The binder covered a patch of the Helicobacter thiol:disulfide interchange protein DsbA where helices meet loops. One side offered aromatic rings flanked by lysines, and the other offered exposed backbone groups available for hydrogen bonding.

Target sequence: MKSLKTSLWSKVLLSVSAIAMSLSIANADVKEGTDYVVLKEEIPNAQNTVIEVYSYACPFCYKYSKFIPEIIKNLPKGVTFKPYHLEQKGDYGKQASQVYAVAMAKDKKAGIDINDTDKSSFQKAEHAYFEQYHAKKNRWKDGKDVDGFLKTGLDAAGISLEEFNKALDDADVKAILTEWEASYNVATIQGVPAFIVNGKYLIYTKSISSLQDLESKIQELLKK

Starting minibinder, 86 residues: NKYKKEKDNAELRLLNILQLIAFLKRKLRKAKEKLKKGDKKAKEEIEKLEKALEEAYKKLKDLKDEFRKFFSDDEFKDYYKEFEDQ

This is the structural model for those sequences.
């Protein structure tokens, strides 16, 4: 009699445990075609990264930029946030890429985190271009003032024009600019800003219901 | 705080739908140009894009009430106009 009652209670406890485990397992993974698409051309050397493809001239990218610090803060240890600048937007997309790449290479040589809003020459140049283009509506004489455009970013970054022109020949700067060539094909899928996880998984921005949802999608896709 | 978090999420949802609308409008313009040049395959693409754009505008209309909880009518109009035709 004791053996049968104990066996029945053991079966009930196992069933409750299985239900609890089933509820935990029922948490949905991200879904291909709904939450993300797999890039046909993977971005190389991008494992454990979150890439943002963006442009200085992109109003959505400007507005989205205030969310980027929290996204970076909540990335798992060992995961790098990498901004990729798209040249094919704005009158000076190429020049913006050149200023950003020179500033970013300078930061890396100095051991400065390119995502450090206080110390990064890249962050200072980016902020200057976002402020001038979107808040101040500066168009550098409707695309007829390349010297003024360069001065805007270089002054903010603390980089002289002579230093800038010399740095464009550096292998590190050329490598950054080559790396950002991947931005164009990504941008044709849904535009910018675009978030790519592990160089493979482009998040559909239309699927994002909150900042917490975006962070969750990033974390799930990092595991793939 | 709770208010700032809800305001940020409402703004994020609006940005996402406006980005989608801007992208669909660009694709539609390009598909219409292809059709003018004799690419008959572009007709099916145009129909799909017009349907997707109609759905995106319906979602934008639904989000307008949520956005108004945190932003004035003038802010919404400026926001929408700034991103229109991007």
């Amino acid at each position: 009699m004791k053996s049968l009652k104990t066996s029945l209670w053991s079966k009930v406890l196992l069933s409750v445990s299985a239900i609890a485990m089933s509820l935990s397992i029922a948490n949905a993974d991200v879904k291909e075609g709904t939450d993300y698409v797999v890039l046909k051309e993977e971005i190389p050397n991008a494992q454990n990264t979150v890439i943002e493809v963006y442009s200085y001239a992109c109003p959505f990218c400007y507005k989205y930029s205030k969310f980027i610090p929290e996204i970076i803060k909540n990335l798992p240890k060992g995961v790098t946030f990498k901004p990729y600048h798209l040249e094919q937007k704005g009158d000076y997309g190429k020049q913006a890429s050149q200023v950003y790449a020179v500033a970013m290479a300078k930061d890396k040589k100095a051991g400065i985190d390119i995502n450090d809003t206080d110390k990064s020459s890249f962050q200072k140049a980016e902020h200057a271009y976002f402020e001038q283009y979107h808040a101040k509506k500066n168009r550098w004489k409707d695309g007829k003032d390349v010297d003024g455009f360069l001065k805007t970013g270089l002054d903010a970054a603390g980089i002289s024009l002579e230093e800038f022109n010399k740095a464009l020949d550096d292998a590190d700067v050329k490598a950054i600019l080559t790396e950002w060539e991947a931005s164009y094909n990504v941008a044709t899928i849904q535009g910018v800003p675009a978030f790519i996880v592990n160089g493979k998984y482009l998040i559909y921005t239309k699927s994002i219901s909150s900042l917490q949802d975006l962070e969750s999608k990033i974390q799930e896709l990092l595991k793939k | 705080n709770k208010y700032k978090k809800e305001k940020d999420n409402a703004e994020l949802r609006l940005l996402n739908i406006l980005q989608l609308i801007a992208f669909l409008k660009r694709k539609l313009r390009k598909a219409k140009e292809k059709l003018k040049k004799g690419d008959k395959k572009a007709k099916e693409e145009i129909e799909k894009l017009e349907k997707a754009l109609e759905e995106a505008y319906k979602k934008l209309k639904d989000l307008k009430d949520e956005f108004r909880k945190f932003f004035s009518d003038d802010e919404f109009k400026d926001y929408y106009k700034e991103f229109e035709d991007q």

The binder's first helix lay across this patch, while its third helix and tail reached the edge around target Pro59, Phe60 and Lys63. All structures and effects on binding described here came from computation, not from experiment. Each variant was built on and compared with the reference, the best design up to that point, which was initially the starting binder. Mutations always refer to binder residues.

The first variant combined Tyr79 to Thr with Glu82 to Ile in the third helix. Tyr79 had rested on target Lys63, and Glu82 had grazed target Pro59, Lys63 and Lys137. The predicted affinity trailed that of the reference. Thr79 scarcely reached Lys63, while Ile82 settled on Pro59 and Lys63. Binder Phe83 lost Pro59, suggesting that the new hydrophobic group competed with its neighbour.

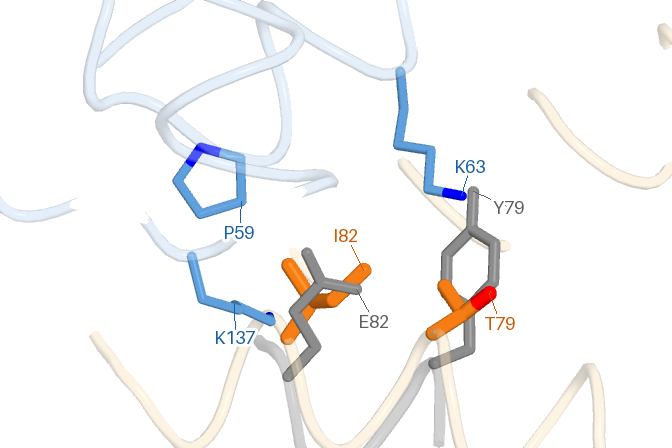
Glu82 to Ile and Tyr79 to Thr near target Pro59, Lys63 and Lys137, with old side chains gray, new ones orange and target residues blue. Only one of the repeated predictions is pictured each time, with dashes for its possible hydrogen bonds; some don't hold up in repeat predictions, and the text doesn't count them.

Lys5 to Arg and Glu11 to Arg altered the first helix, where Lys5 had leaned on target Gln212 and Glu11 had formed a salt bridge with target Lys66. The pair was predicted to disfavor binding. Arg5 only brushed Gln212, and Arg11 lay against Lys66 and target Phe67. Exchanging an attraction for adjacent positive charges probably contributed.

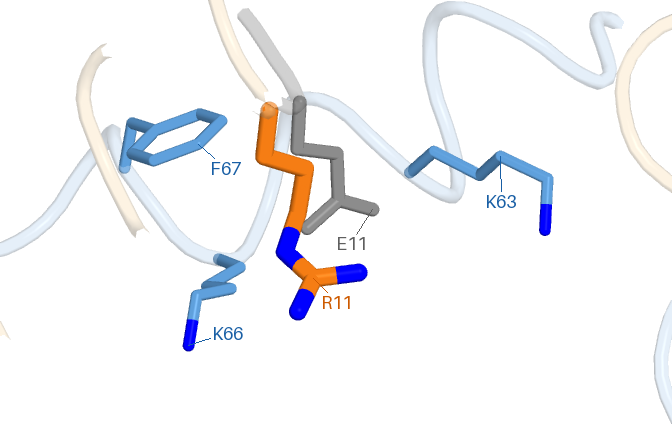
Glu11 to Arg with target Lys63, Lys66 and Phe67.

Leu15 to Phe came with Lys27 to Tyr. The leucine had sat on target Lys63 and Tyr64, whereas the lysine had hardly met target Thr188. Applied to this binder, the mutations were predicted to be highly detrimental. No reliable binding arrangement emerged, so contacts could not explain the loss, although a rigid ring at position 15 may have crowded the target's aromatics.

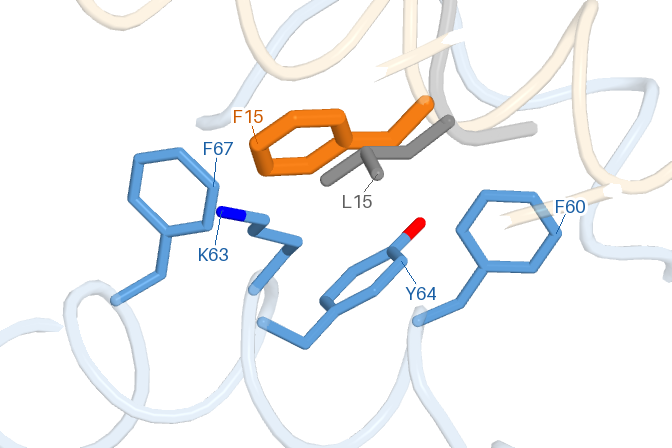
Leu15 to Phe with target Phe60, Lys63, Tyr64 and Phe67.

Another variant carried Lys5 to Glu, Asp8 to Val, Asn16 to Trp and Phe83 to Met. Lys5 had touched target Gln212, Asp8 target Phe67, and Phe83 target Pro59, Phe60 and Lys63. Asn16 had hydrogen bonded to target Tyr64 and the backbone of Thr205 and Ile208. Against the reference, this variant lost heavily on predicted affinity. The binder shifted, with Trp16 lying on target Thr205 and Lys206 and Met83 keeping only Phe60. Glu5 hydrogen bonded to Gln212, but that apparently could not offset the loss of the small amide's bonds and the thinner packing.

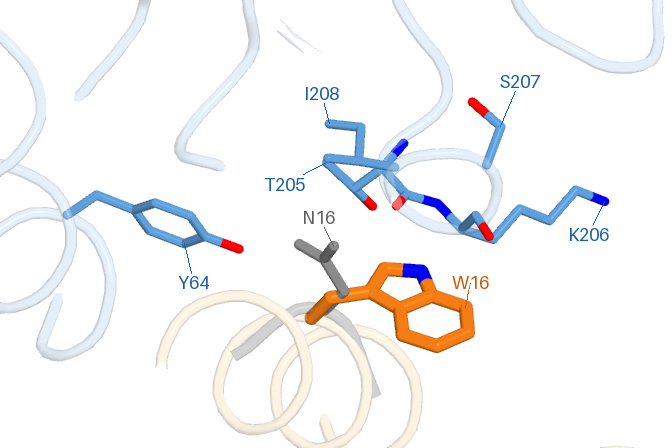
Asn16 to Trp with target Tyr64, Thr205, Lys206 and Ile208, the old binder laid onto the new pose.

Glu11 to Trp, Leu12 to Ile, Leu15 to Phe and Leu18 to Met were introduced together. Glu11 had paired with target Lys66, and Leu12 had nestled among target Tyr64, Phe67, Ser210 and Leu211. Leu15 had covered target Lys63 and Tyr64, and Leu18 target Phe60. The computed verdict for binding was severe impairment. Trp11 turned to Phe60 and Lys63, Ile12 lost Tyr64, and Phe15 reached Phe60, Tyr64, Pro193 and Thr205 of the target. The extra bulk may have spoiled the fit, and the salt bridge was gone.

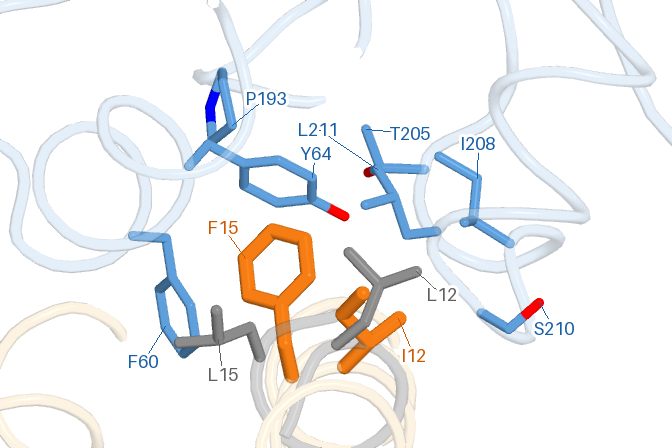
Leu12 to Ile and Leu15 to Phe with target Phe60, Tyr64, Pro193, Thr205 and Leu211.

Leu15 to Asn was joined by Ala22 to Arg, Phe23 to Tyr and Tyr79 to Ile. On the target, Leu15 had contacted Lys63 and Tyr64, Ala22 Phe60, Phe23 the stretch from Thr188 to Gly191, and Tyr79 Lys63. The expected affinity fell far below that of the reference. The complex could not be modelled with confidence, leaving the cause open. Polar groups at positions 15 and 22 plausibly suited the aromatic surface poorly.

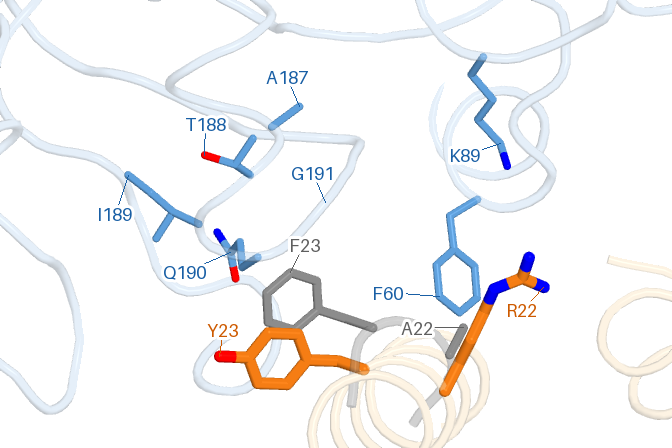
Phe23 to Tyr and Ala22 to Arg with target Phe60, Lys89 and Thr188 to Gly191.

The next variant combined Leu20 to Arg, Lys27 to Gln, Tyr79 to Thr and Lys81 to Ala. Leu20 had lain on target Lys206 and Tyr79 on target Lys63, while Lys27 had skimmed target Thr188 and Lys81 had lacked a stable partner. The set was predicted to favor binding, and this variant became the reference. Arg20 still lay on Lys206 despite their like charges, and the other new residues made little or no contact. Binder Asp8 gained a salt bridge to target Lys66, and binder Leu12 reached target Ile208. The benefit may have been indirect, and no single mutation could be credited.

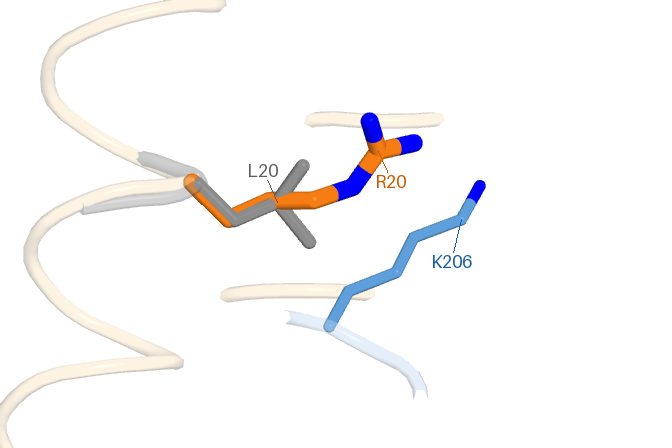
Leu20 to Arg with target Lys206, the old binder laid onto the new pose.

Asp62 to Glu in the second helix and Lys77 to Tyr in the third replaced residues without lasting target contact. They were predicted to be about neutral for binding and were not retained. Neither new side chain engaged the target, which probably explained the indifference.

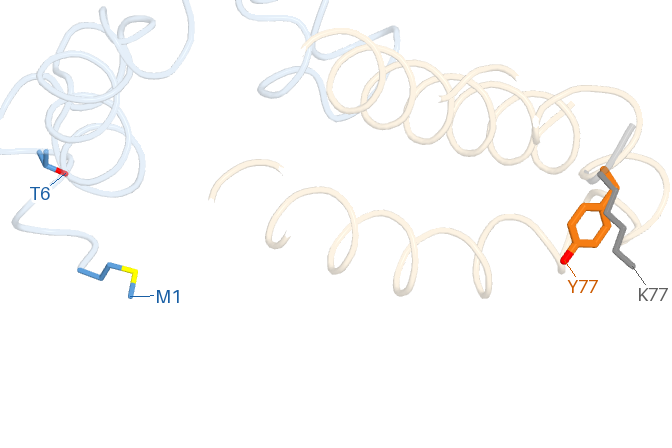
Lys77 to Tyr with target Met1 and Thr6.

Tyr57 to Phe accompanied Glu82 to Met. Tyr57 had stood clear of the target, and Glu82 had just reached target Lys137. This variant lost to the reference on modelled affinity. Phe57 remained uninvolved, while Met82 covered target Pro59 and Lys63, and binder Phe83 let go of Lys63. As with isoleucine, a hydrophobic residue at position 82 seemed to gain contact at its neighbour's expense.

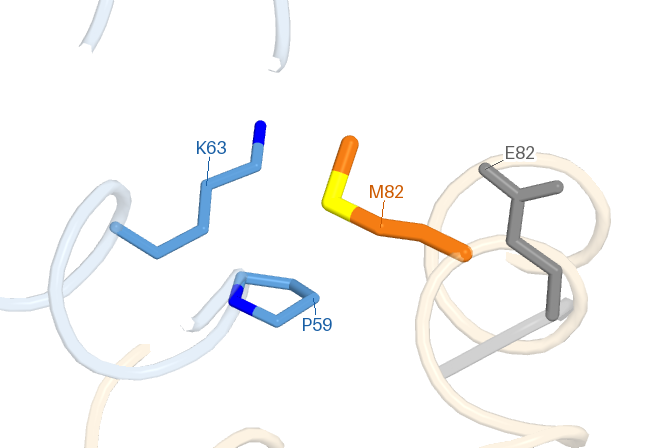
Glu82 to Met with target Pro59 and Lys63, the old binder laid onto the new pose.

Leu12 to Ala was paired with Arg13 to His. Leu12 had filled the space among target Tyr64, Phe67, Ile208, Ser210 and Leu211, and Arg13 had hydrogen bonded to the backbone of target Ser209. The predicted result was a large impairment, and no dependable pose was found. Alanine presumably left the hydrophobic site underfilled, and histidine may have been too short to replace arginine.

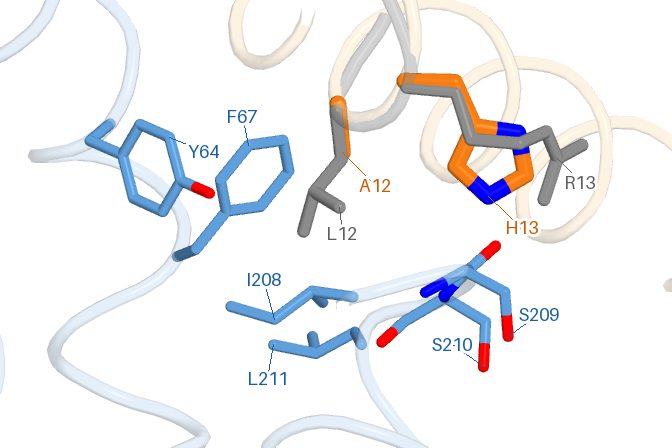
Leu12 to Ala and Arg13 to His with target Tyr64, Phe67 and Ile208 to Leu211.

Leu15 to Val and Glu82 to Asp each shortened a side chain. Leu15 had rested on target Lys63 and Tyr64, and Glu82 had grazed target Lys137. The predicted affinity exceeded that of the reference, and this variant took its place. Val15 kept both partners and added target Phe60, while Asp82 had no steady contact. Binder Asn16 now packed against Tyr64, and binder Gln19 bonded to the backbone of target Gln190, although the Asp8 salt bridge and the bond from Asn16 to target Thr205 disappeared. The compact valine may have seated the helix better, but its effect was not isolated.

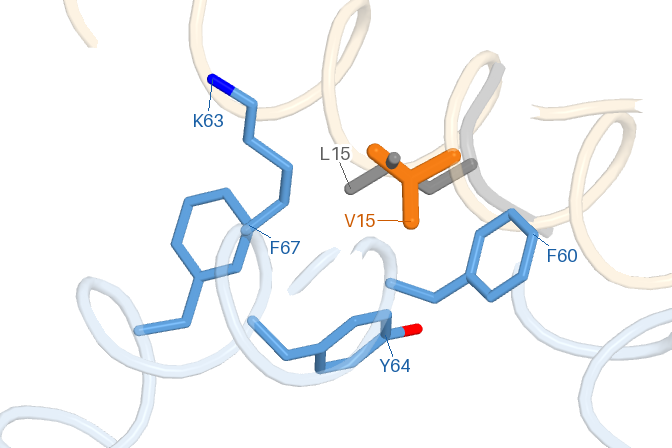
Leu15 to Val with target Phe60, Lys63, Tyr64 and Phe67.

Asn16 to His, Gln19 to Ser, Phe23 to Lys and Lys59 to Ala followed. Asn16 had bonded to target Tyr64 and Ile208, and Gln19 to the backbone of target Gln190 and Val192. Phe23 had covered target Ile189 to Gly191, and binder Lys59 had brushed target Lys206. The combination was predicted to disfavor binding strongly. In a shifted pose, His16 retained the Tyr64 bond, but Ser19 merely touched target Phe60, and Lys23 and Ala59 found no partner. Losing the hold on the Gln190 loop was a likely cause.

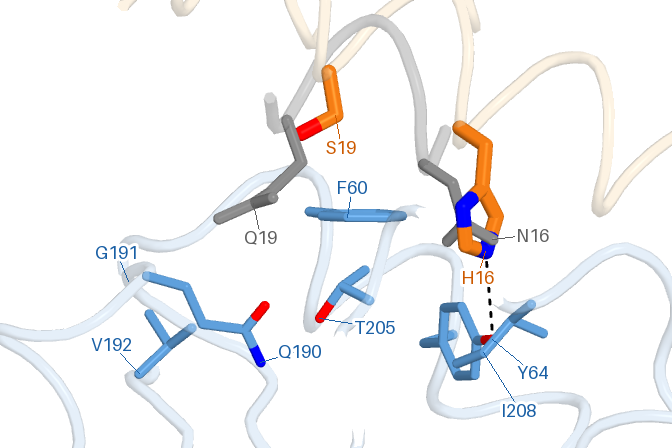
Asn16 to His and Gln19 to Ser with target Phe60, Tyr64, Gln190, Val192 and Ile208.

Asp8 to Val, Leu12 to Phe, Asn16 to Leu and Thr79 to Gln formed another variant. Asp8 and Leu12 had shared target Phe67, with Leu12 also meeting Tyr64, Ser210 and Leu211. Asn16 had bridged target Tyr64 and Ile208, and Thr79 had skimmed target Lys63. The mutations were predicted to be detrimental. Phe12 kept the leucine's partners, but the binder moved, and Leu16 lay along target Ile208 to Ser210 without hydrogen bonding. Binder Asn9 and Arg13 also lost their bonds to the target backbone, suggesting that nonpolar packing could not replace this polar network.

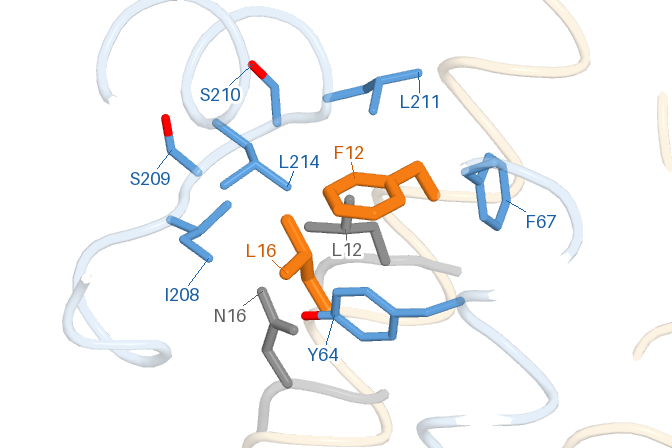
Leu12 to Phe and Asn16 to Leu with target Tyr64, Phe67 and Ile208 to Leu211.

Glu11 to Asp, Gln19 to Glu, Lys59 to Asp and Tyr80 to Ser were made together. On the target, Glu11 had paired with Lys66, Gln19 had held the Gln190 loop, and the other residues had grazed Lys206 and rested on Lys63, respectively. The variant lost by a wide margin on computed affinity. The binder docked differently, with Asp59 pairing with Lys206, Glu19 touching target Pro59, and Asp11 and Ser80 disengaged. A carboxylate cannot donate hydrogen bonds to backbone carbonyls, which may have released position 19 from the loop.

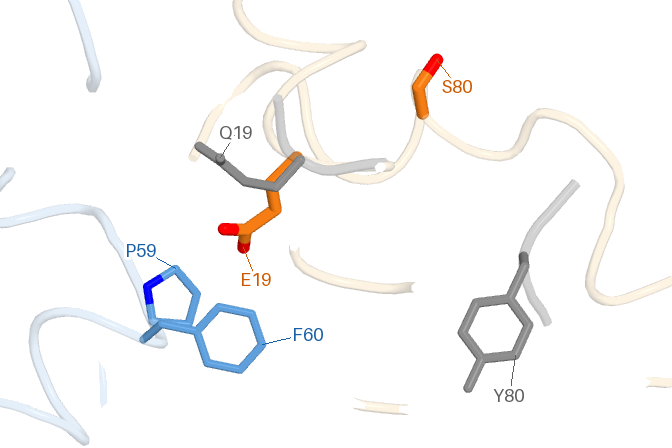
Gln19 to Glu and Tyr80 to Ser with target Pro59 and Phe60, the old binder laid onto the new pose.

Asp8 to Gln came with Gln19 to Asp, Arg20 to Gln and Phe83 to Tyr. Their former target partners were, in order, Phe67, Phe60 and the Gln190 loop, Lys206, and the edge formed by Pro59, Phe60 and Lys63. The modelled verdict was marked impairment. In a different pose, Asp19 paired with target Lys89 and Gln20 bonded to the backbone of target Thr188 and Ile189, while Gln8 and Tyr83 lost contact. The new polar links apparently did not repay the abandoned interface.

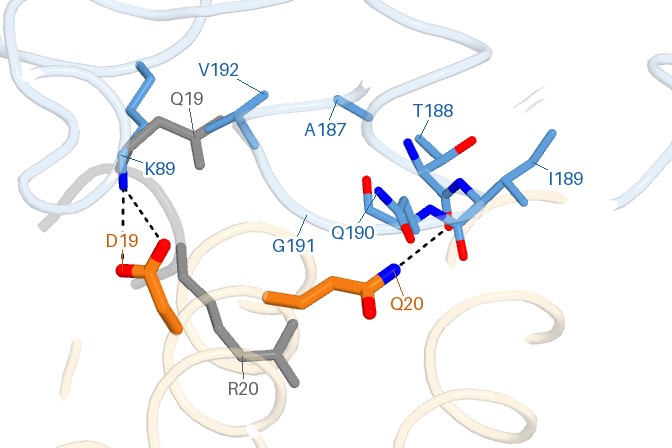
Arg20 to Gln and Gln19 to Asp with target Lys89 and Thr188 to Val192.

Glu11 to Tyr, Asn16 to Phe, Gln19 to Phe and Phe83 to Trp all introduced large rings. The old residues had respectively engaged target Lys66, Tyr64 and Ile208, the Gln190 loop, and the Pro59 edge. The predicted affinity lagged far behind that of the reference. With no trustworthy pose to inspect, crowding and lost polar bonds remained only plausible explanations.

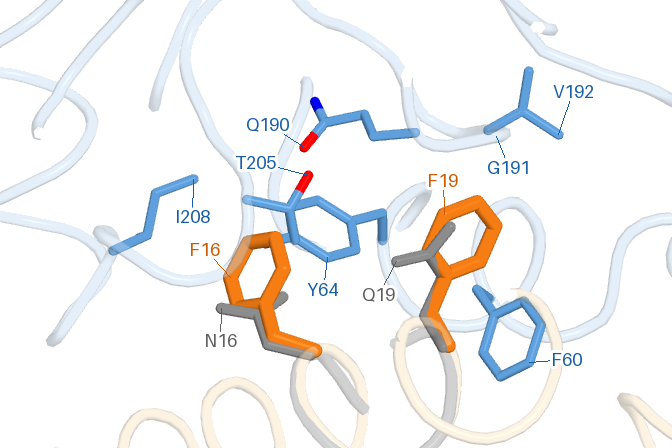
Gln19 to Phe and Asn16 to Phe with target Phe60, Tyr64, Gln190, Val192 and Ile208.

Phe71 to Val altered a loop residue that had no stable target contact, and Phe83 to Leu altered one that had covered target Pro59, Phe60 and Lys63. Their predicted influence on binding was about neutral, and the reference stood. Val71 stayed uninvolved and Leu83 kept the same partners, suggesting that this edge did not require an aromatic ring.

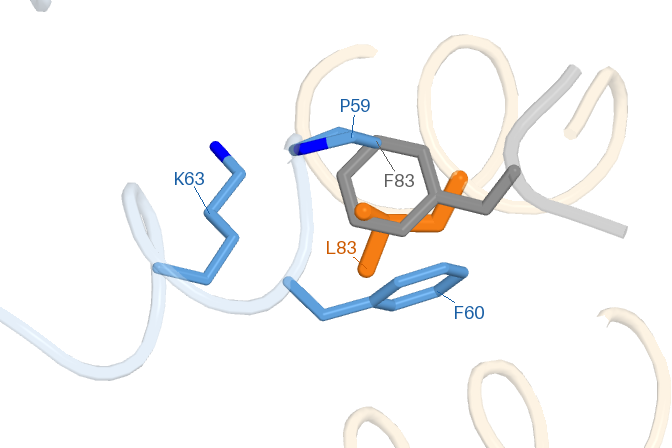
Phe83 to Leu with target Pro59, Phe60 and Lys63.

The best design overall carried Leu15 to Val, Leu20 to Arg, Lys27 to Gln, Tyr79 to Thr, Lys81 to Ala and Glu82 to Asp. Its interface was modelled confidently, and its predicted binding surpassed that of the starting binder.

Final sequence: NKYKKEKDNAELRLVNILQRIAFLKRQLRKAKEKLKKGDKKAKEEIEKLEKALEEAYKKLKDLKDEFRKFFSDDEFKDTYADFEDQ

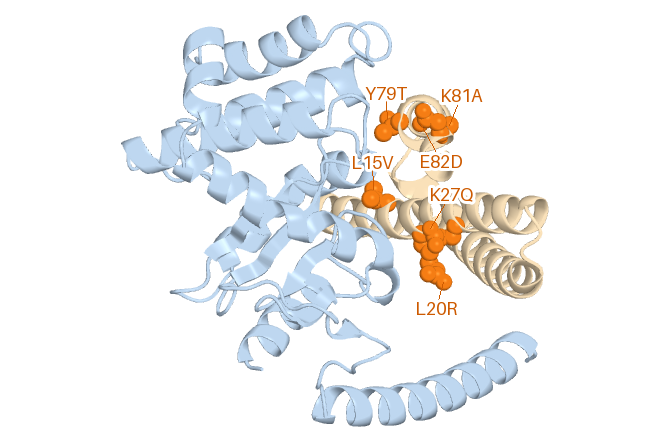
The final complex, with the target pale blue, the binder pale orange and side chains that differ from the start as orange spheres.

Although mutations were always tested in groups, the predictions favored a consistent pattern. Its hydrophobic centre was binder Leu12 against target Tyr64, Phe67 and Leu211, with a compact valine at position 15 against target Phe60, Lys63 and Tyr64. Binder Phe23 covered target Ile189 to Gly191, and phenylalanine or leucine at position 83 covered the Pro59 edge. Around these, binder Asn9, Arg13, Asn16 and Gln19 hydrogen bonded to the target backbone, and Glu11 paired with target Lys66.

The predictions argued against replacing the amides at positions 16 and 19, shrinking Leu12 to alanine, putting phenylalanine or asparagine at position 15, giving up Glu11, or making position 82 hydrophobic. They favored side chains sized to the aromatic patch, with the hydrogen bonds to the neighbouring loops left intact.